# Reading a Redoxin Domain Surface Through Binder Substitutions

The surface covered by this binder belongs to a redoxin domain-containing protein from unclassified Methanomassiliicoccales. Target helices supply M49, Y80, S81, N84, G119, Y120 and L121, while loops add S45, D46, F47, G48, N77, T78, R99, E122 and R125. It is a mixed surface: aromatic rings at F47, Y80 and Y120, positive charge at R99 and R125, and a negative charge at E122.

Target sequence: MAEKVYGLNVGDKAPDFELPKEDNEPVRLSSFIGKRPVILAFYPSDFGMMCTVEIKGLKEYYPQLKDICTLLPISTNTTYSHGNWIIALDLPFSLLSDRDGKVSRMYDVMPDPNDIAYGYLEGGRSYRCVFILDLKGVIRYKWAPEDPSLEPDYDELVRVCTELMKER

The binder is a 71-residue minibinder that engages this surface with its third and fourth helices and the loop between them.

Starting binder sequence: GILELVESIETEEERKEAVEELQKLKEQVENQEIRDVIDDAIYILKYQKMPLAREQAGGLVRTVLRLLAAQ

Predicted complex (target, then binder):
Amino acid sequence: MAEKVYGLNVGDKAPDFELPKEDNEPVRLSSFIGKRPVILAFYPSDFGMMCTVEIKGLKEYYPQLKDICTLLPISTNTTYSHGNWIIALDLPFSLLSDRDGKVSRMYDVMPDPNDIAYGYLEGGRSYRCVFILDLKGVIRYKWAPEDPSLEPDYDELVRVCTELMKER
Amino acid sequence: GILELVESIETEEERKEAVEELQKLKEQVENQEIRDVIDDAIYILKYQKMPLAREQAGGLVRTVLRLLAAQ
């Protein structure tokens, strides 16, 4: 069975971007490059069932992640939705709003309008995909599940970030 | 109003009515930012379980009403 092919690949240079976080302050990816590994966690939507499972998993592991990487979850929801979700789940990290889907398309995690998944995701929602960027902004890890019920391996995210931090 | 309709959802019929009323509201709103918040609320009502769905959609509807009043 062929796996669904979406998302940039290990070895690709991560495109730079600037997106608002929940309080509308801009966040630029390149401001973190060279300091720590960066986790980009694209997810379909705030309050989604499996999205909630994943974001709670990230919250649980955040004490281990916060000192060794920058965590940037990204969805196409509004900053208002992100603000409400942060409060509802008491998240210790910000959420980035890719409202027009431009960044999600740059990372190849947005369904094409003619893709069967476009309608399933209600149009304008990204695939679930996790990238980890090294200190040079190169993708060194990619998790792009074909099965939407899966979660990333959080212990592996910690391990990859730990190894990449040693490359300083 | 629309807020009470969303916050009082108990049945599938009430959920469908709330979604329909939010869609009608969206048709009357030109501001894209406000339309996008309405879309977030609709998505929650369609795909999240109660009672979380009505609570969180209610919060977004409050935001919509606040933004409309500020126009």

On binder helix 3, D36 pairs with target R99, D40 with N77, T78 and R125, and I44 packs against F47. On helix 4, L60 meets S81, while T63 and L67 lie against Y80. The structures and outcomes here all come from a prediction model's interface scoring; no experiment has confirmed them. Each variant is compared with the parent sequence, the best design so far, and replaces it only if predicted to bind better.

## L60A

Carrying L60A, the binder is predicted to attach to the target much less firmly. L60, on binder helix 4, packs against target S81 in the parent sequence. With A60, the model no longer places the complex with confidence. Alanine is apolar too, but much smaller, so it probably leaves this spot underfilled.

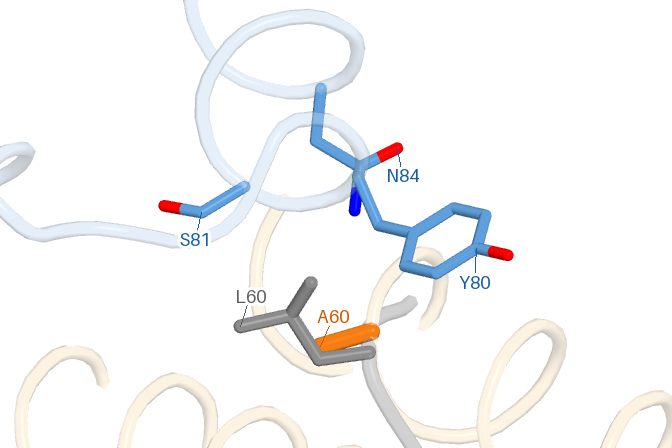
Close-up of L60A, with the old side chain in gray, the new one in orange and target residues Y80, S81 and N84 in blue. Dashes in these pictures mark polar contacts in a single prediction; some don't hold up in repeat predictions, and the text doesn't count them.

## Y47Q

When Y47Q is introduced, the modelled complex is about as tight as before, and the parent sequence stays. Y47, at the end of binder helix 3, packs against target E122 and hydrogen-bonds to it. Q47 gives up both contacts and only grazes M49, while the binder's L60 now also reaches Y80. That gain may offset the loss.

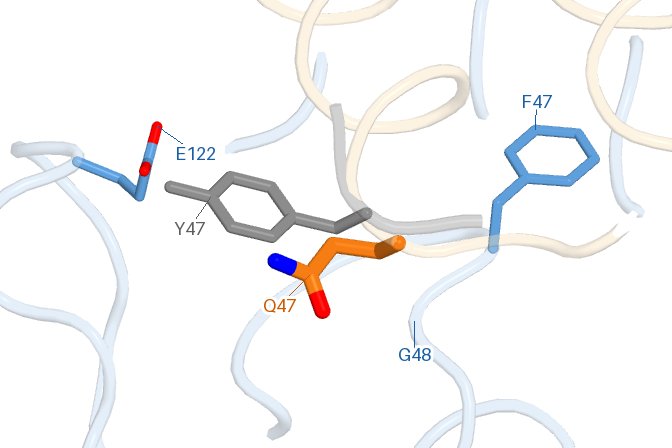
Close-up of Y47Q with target residues F47, G48 and E122.

## I44R

Carrying I44R, the binder is predicted to form a far weaker interaction with the target than the parent sequence does. I44, on binder helix 3, packs against the aromatic ring of target F47. With R44, no reliable placement of the binder emerges. A long, charged side chain is probably a poor replacement for an apolar one beside F47.

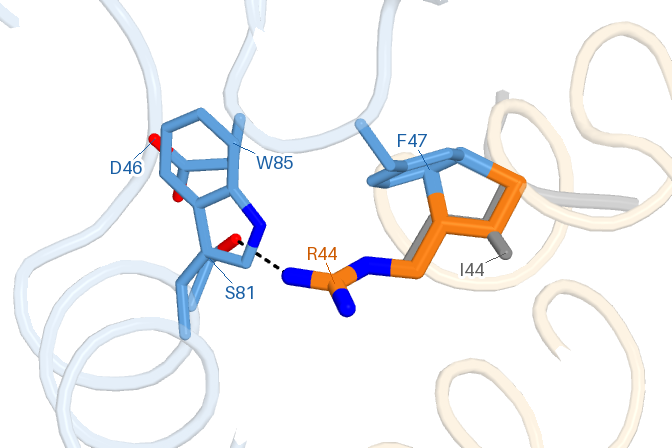
Close-up of I44R with target residues D46, F47, S81 and W85.

## D36I with Q56V

The predicted effect of D36I and Q56V together is reduced engagement of the target relative to the parent sequence. On binder helix 3, D36 forms a salt bridge with target R99; I36 still packs against R99 and adds T78, but has no charge to pair. On helix 4, Q56 leaves F47, and V56 makes only slight contact with N84 and A88. Binder D40 also loses its packing on N77 and S81. Losing the charge pair may contribute, though the two substitutions are not separated.

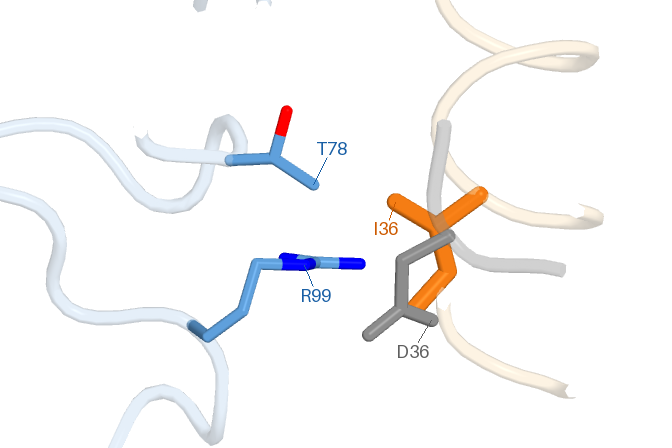
Close-up of D36I with target residues T78 and R99.

## Q48N

With Q48N, the binder is predicted to bind the target more tightly, so N48 enters the parent sequence. Position 48 lies in the binder loop after helix 3, and both side chains hydrogen-bond to the backbone of target F47. The differences appear elsewhere: binder Y43 and Y47 now pack against Y120, and L60 reaches N84. Asparagine is the shorter amide, which may let the neighboring residues settle closer, but the contacts at position 48 itself do not show why.

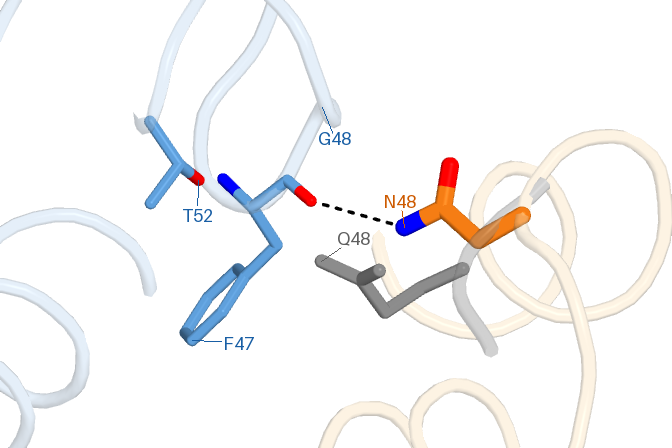
Close-up of Q48N with target residues F47, G48 and T52.

## T63N with L67R

The predicted effect of T63N and L67R on binding is strongly unfavorable. Both positions are on binder helix 4, where T63 and L67 pack against target Y80. N63 barely meets that ring, whereas R67 packs on it and adds a hydrogen bond. Binder D39 gains a salt bridge with R99, but E33 loses Y80 and L60 loses N84. More polar side chains probably suit the Y80 surface less well; which substitution does the greater harm is unresolved.

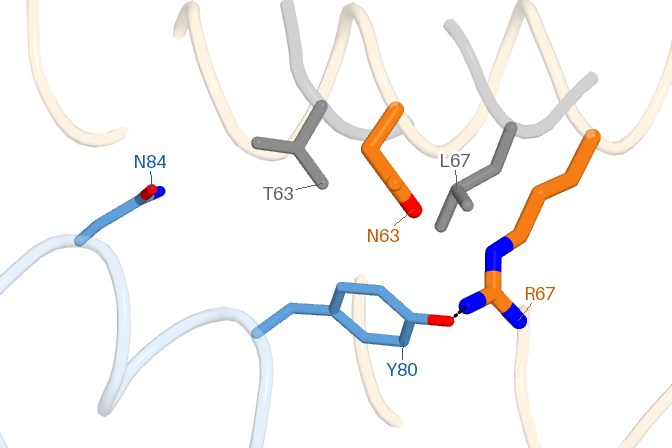
Close-up of T63N and L67R with target residues Y80 and N84.

## L67F

Carrying L67F, the binder is expected to attach to the target much less firmly. F67 keeps the packing of L67 against target Y80, so the local contact does not explain the result. Farther away, binder Y43 loses its packing and its hydrogen bond to the backbone of Y120, and Y47 loses its packing there as well. The larger, rigid ring may fit poorly at this position.

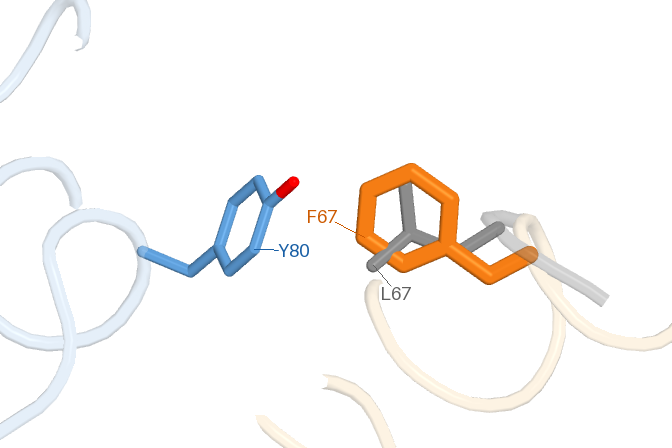
Close-up of L67F with target residue Y80.

## E33A with V37F

When E33A and V37F are introduced together, the modelled complex is much weaker. On binder helix 3, E33 packs against target Y80, and V37 packs against both T78 and Y80. The variant has no trustworthy pose, so its new contacts cannot be read. The bulk of phenylalanine may be hard to fit where valine sat, but the loss of E33 could matter equally.

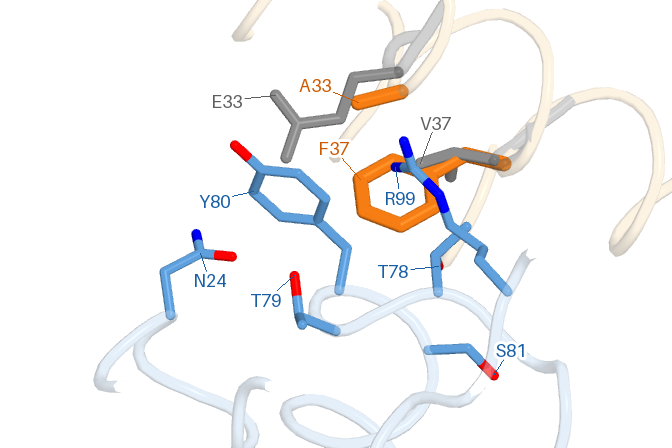
Close-up of V37F and E33A, with the variant laid onto the earlier design's pose and target residues N24, T78, T79, Y80, S81 and R99.

## E33S with D40Y

Carrying E33S and D40Y, the binder is predicted to interact with the target far more weakly than the parent sequence. E33 packs against target Y80. D40, also on binder helix 3, does much more: it hydrogen-bonds to N77 and T78, including the T78 backbone, packs on N77 and S81, and forms a salt bridge with R125. The model finds no dependable arrangement for S33 and Y40. Tyrosine cannot replace aspartate's negative charge opposite R125, a likely part of the loss.

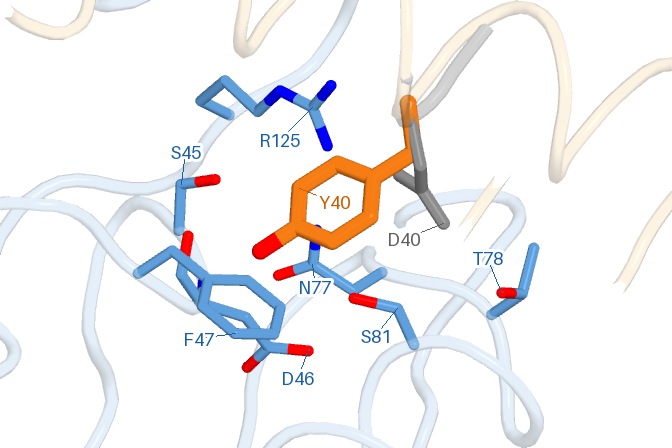
Close-up of D40Y, with the variant laid onto the earlier design's pose and target residues S45, D46, F47, N77, T78, S81 and R125.

## D36E with Y47D

The computed effect of D36E and Y47D is greatly reduced engagement relative to the parent sequence. D36 pairs with target R99. Y47 now packs against G119, Y120 and E122, with hydrogen bonds to E122 and the G119 backbone. Confidence in the pose disappears with the double substitution. D36E keeps the negative charge, while Y47D places a new one near the like-charged E122, which may be the costlier change; the pair leaves this untested.

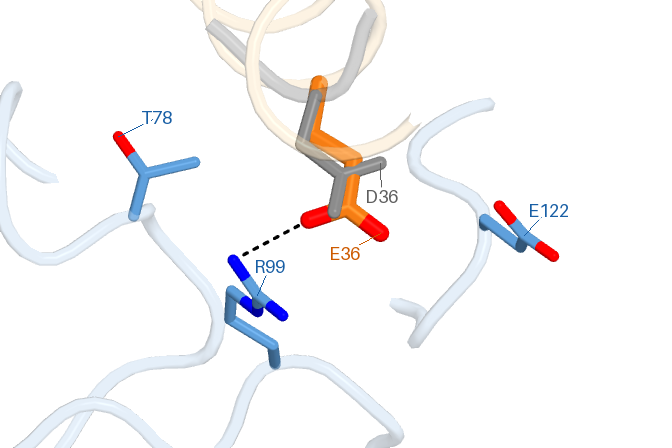
Close-up of D36E with target residues T78, R99 and E122.

## K49P

With K49P, the binder is predicted to bind the target about as tightly as before, and the parent sequence is kept. K49, in the binder loop, has no steady target contact in this parent, whereas P49 packs against M49. The extra apolar contact seems to add little overall.

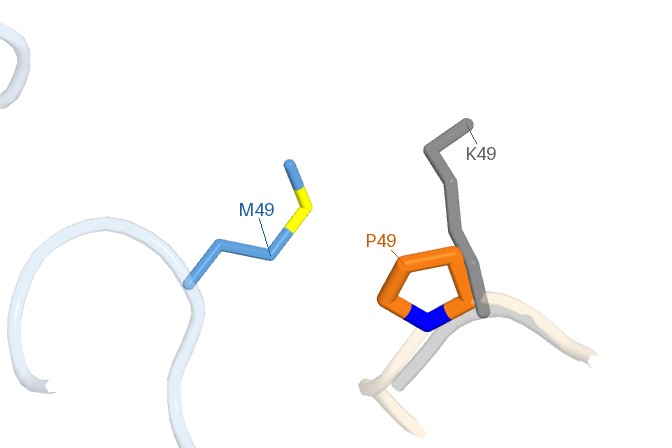
Close-up of K49P with target residue M49.

## D39N with L67V

The predicted effect of D39N and L67V on binding is strongly unfavorable. D39, on binder helix 3, only brushes target R125, while L67 on helix 4 packs against Y80. Neither new residue has a confidently modelled position. Valine is apolar but smaller than leucine, so it may cover Y80 less fully, though D39N cannot be excluded as a cause.

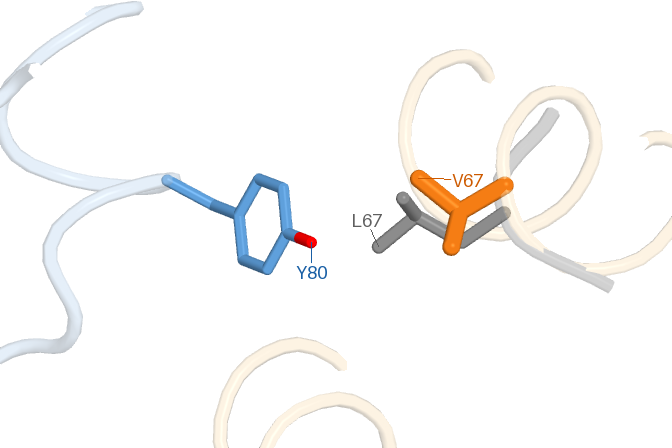
Close-up of L67V with target residue Y80.

## Y43Q with T63Q

Carrying Y43Q and T63Q, the binder is expected to attach to the target much less firmly. On binder helix 3, Y43 packs against S45, Y120 and R125 and hydrogen-bonds to the Y120 backbone. Q43 instead hydrogen-bonds to S45 and N77 and packs on L121, while Q63 stays against Y80. The whole pose shifts, and D40 loses its salt bridge with R125, Y47 its hydrogen bond to E122, and L60 its contact with N84. Glutamine lacks tyrosine's aromatic ring, a plausible but unisolated cause.

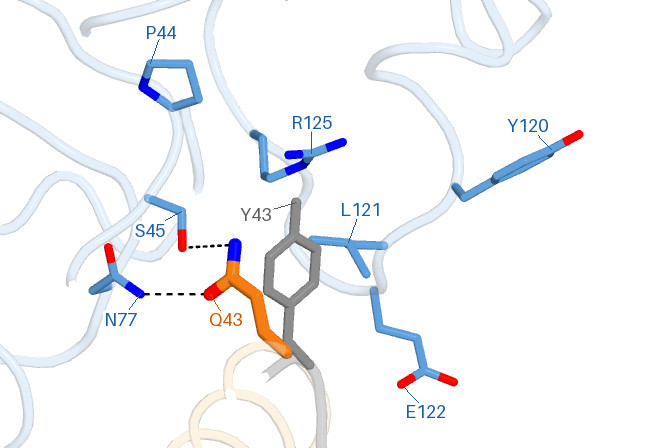
Close-up of Y43Q with target residues P44, S45, N77, Y120, L121, E122 and R125.

## T63W

When T63W is introduced, the modelled complex is much weaker. T63 packs against target Y80 from binder helix 4; W63 leaves the model without a confident pose. Tryptophan is aromatic, as Y80 is, but probably too large for the space threonine occupies.

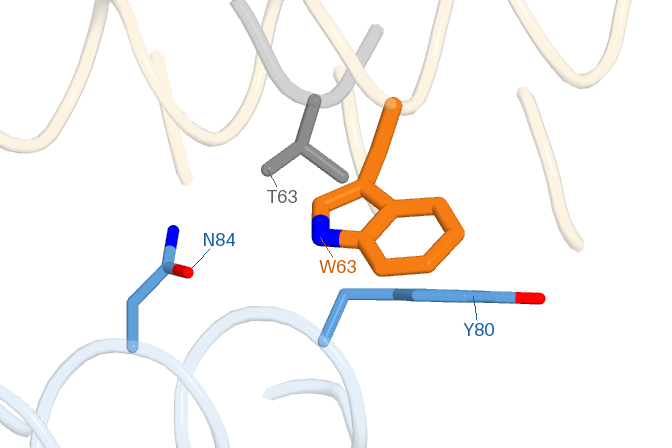
Close-up of T63W with target residues Y80 and N84.

## D36Y with N48R

Carrying D36Y and N48R, the binder is predicted to form a far weaker interaction than the parent sequence. D36 provides the salt bridge to target R99, and N48 the hydrogen bond to the F47 backbone. Neither contact can be traced in the variant, whose pose is unreliable. Tyrosine has no negative charge to offer R99, but N48R may also contribute.

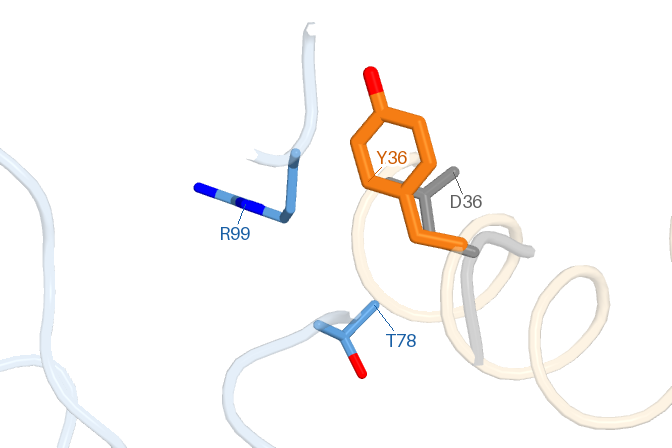
Close-up of D36Y with target residues T78 and R99.

## L60I

The predicted effect of L60I is greatly reduced engagement relative to the parent sequence. I60 keeps L60's packing on target S81 and N84 and even adds F47. Elsewhere, however, binder D40 loses its packing on N77, and Y43 loses both its contacts with Y120. Isoleucine matches leucine in size and polarity, so its different branching may be what fits poorly.

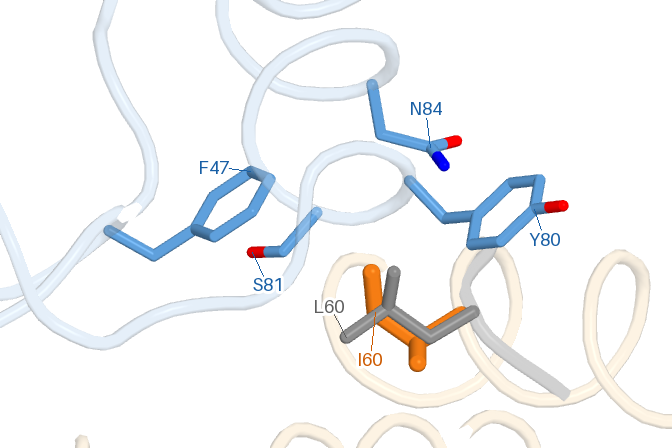
Close-up of L60I with target residues F47, Y80, S81 and N84.

## T63S

With T63S, the binder is predicted to bind the target less tightly. T63 packs against target Y80, while S63 makes only faint contact with Y80 and N84. Serine lacks threonine's methyl group, so it probably offers Y80 too little apolar surface.

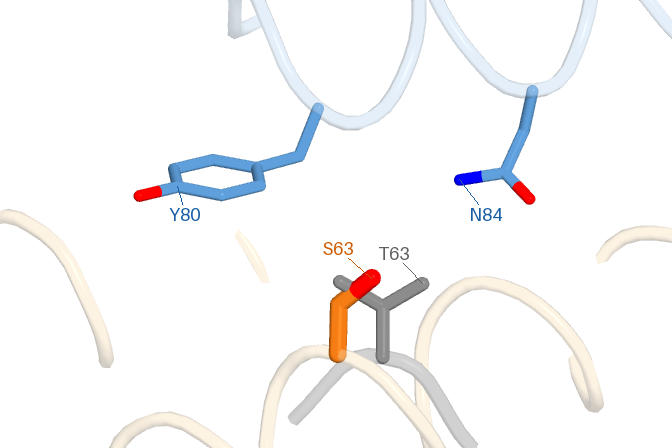
Close-up of T63S with target residues Y80 and N84.

## D39N with L60E

The predicted effect of D39N and L60E on binding is strongly unfavorable. D39 barely reaches target R125, while L60 packs against S81 and N84. No confident pose remains to show what N39 and E60 would touch. A charged side chain in place of apolar L60 is the likelier problem, though the pair does not prove it.

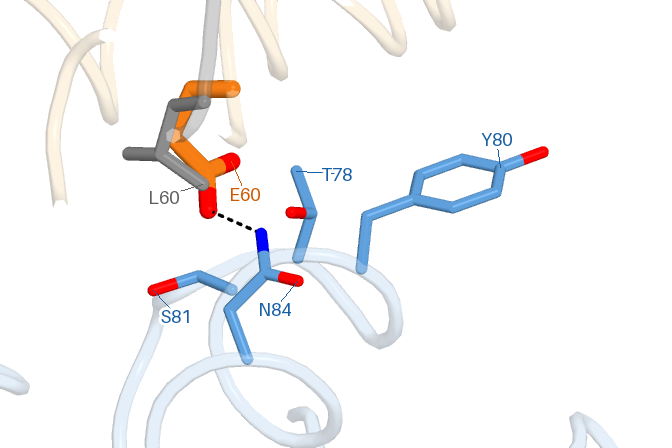
Close-up of L60E with target residues T78, Y80, S81 and N84.

## Q56N with T63I

Carrying Q56N and T63I, the binder is predicted to attach to the target much more firmly, and both substitutions join the parent sequence. On binder helix 4, N56 still packs against target F47, as Q56 did, and I63 still packs against Y80, as T63 did. The contacts alone therefore do not explain so large a gain. Isoleucine's larger apolar surface may cover Y80 better, but the share owed to Q56N is unknown.

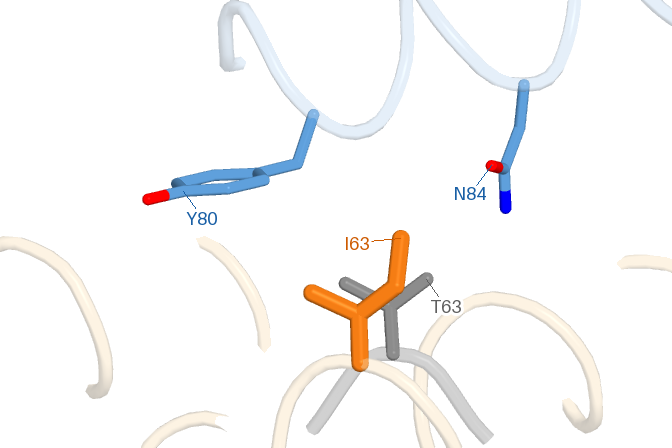
Close-up of T63I with target residues Y80 and N84.

## The best design

The best design carries Q48N, Q56N and T63I, and is predicted to bind far better than the starting sequence.

Final binder sequence: GILELVESIETEEERKEAVEELQKLKEQVENQEIRDVIDDAIYILKYNKMPLARENAGGLVRIVLRLLAAQ

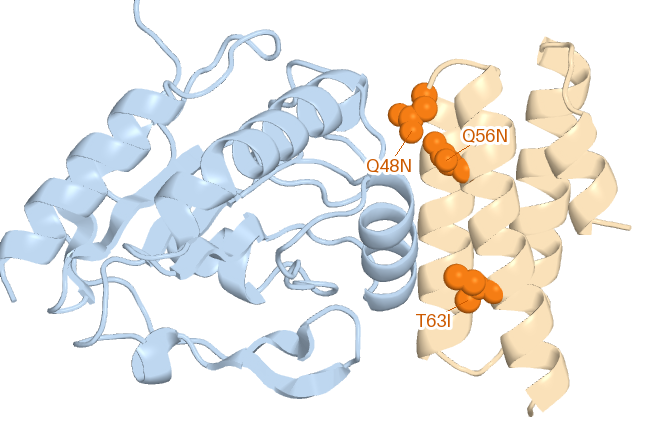
The whole final complex, with the target in pale blue, the binder in pale orange and the side chains that differ from the start as orange spheres.

## What this target wants from a binder

The predictions favor a well-fitted apolar patch on binder helix 4. Position 60 wants leucine: alanine and isoleucine each fail alone, and glutamate fails alongside D39N. Position 67, against target Y80, also favors leucine; phenylalanine fails alone, and arginine and valine fail in pairs. At position 63, serine appears too small and tryptophan too large, while isoleucine belongs to the most favorable pair.

On binder helix 3, I44 should stay apolar against F47. Aspartates at 36 and 40 suit R99 and R125, and Y43 suits the surface around Y120, though substitutions at these three positions were tested only in pairs. The same caution covers E33 and V37 near Y80. Y47 tolerates glutamine in the starting background, but aspartate near E122 looks risky.

In the loop, asparagine is favored at 48, and K49 can become proline without clear gain or loss. Above all, the predictions advise against charge in the apolar patch and against judging a substitution only by the contact it keeps: L67F and L60I both hold their local packing, yet are predicted to bind far less well.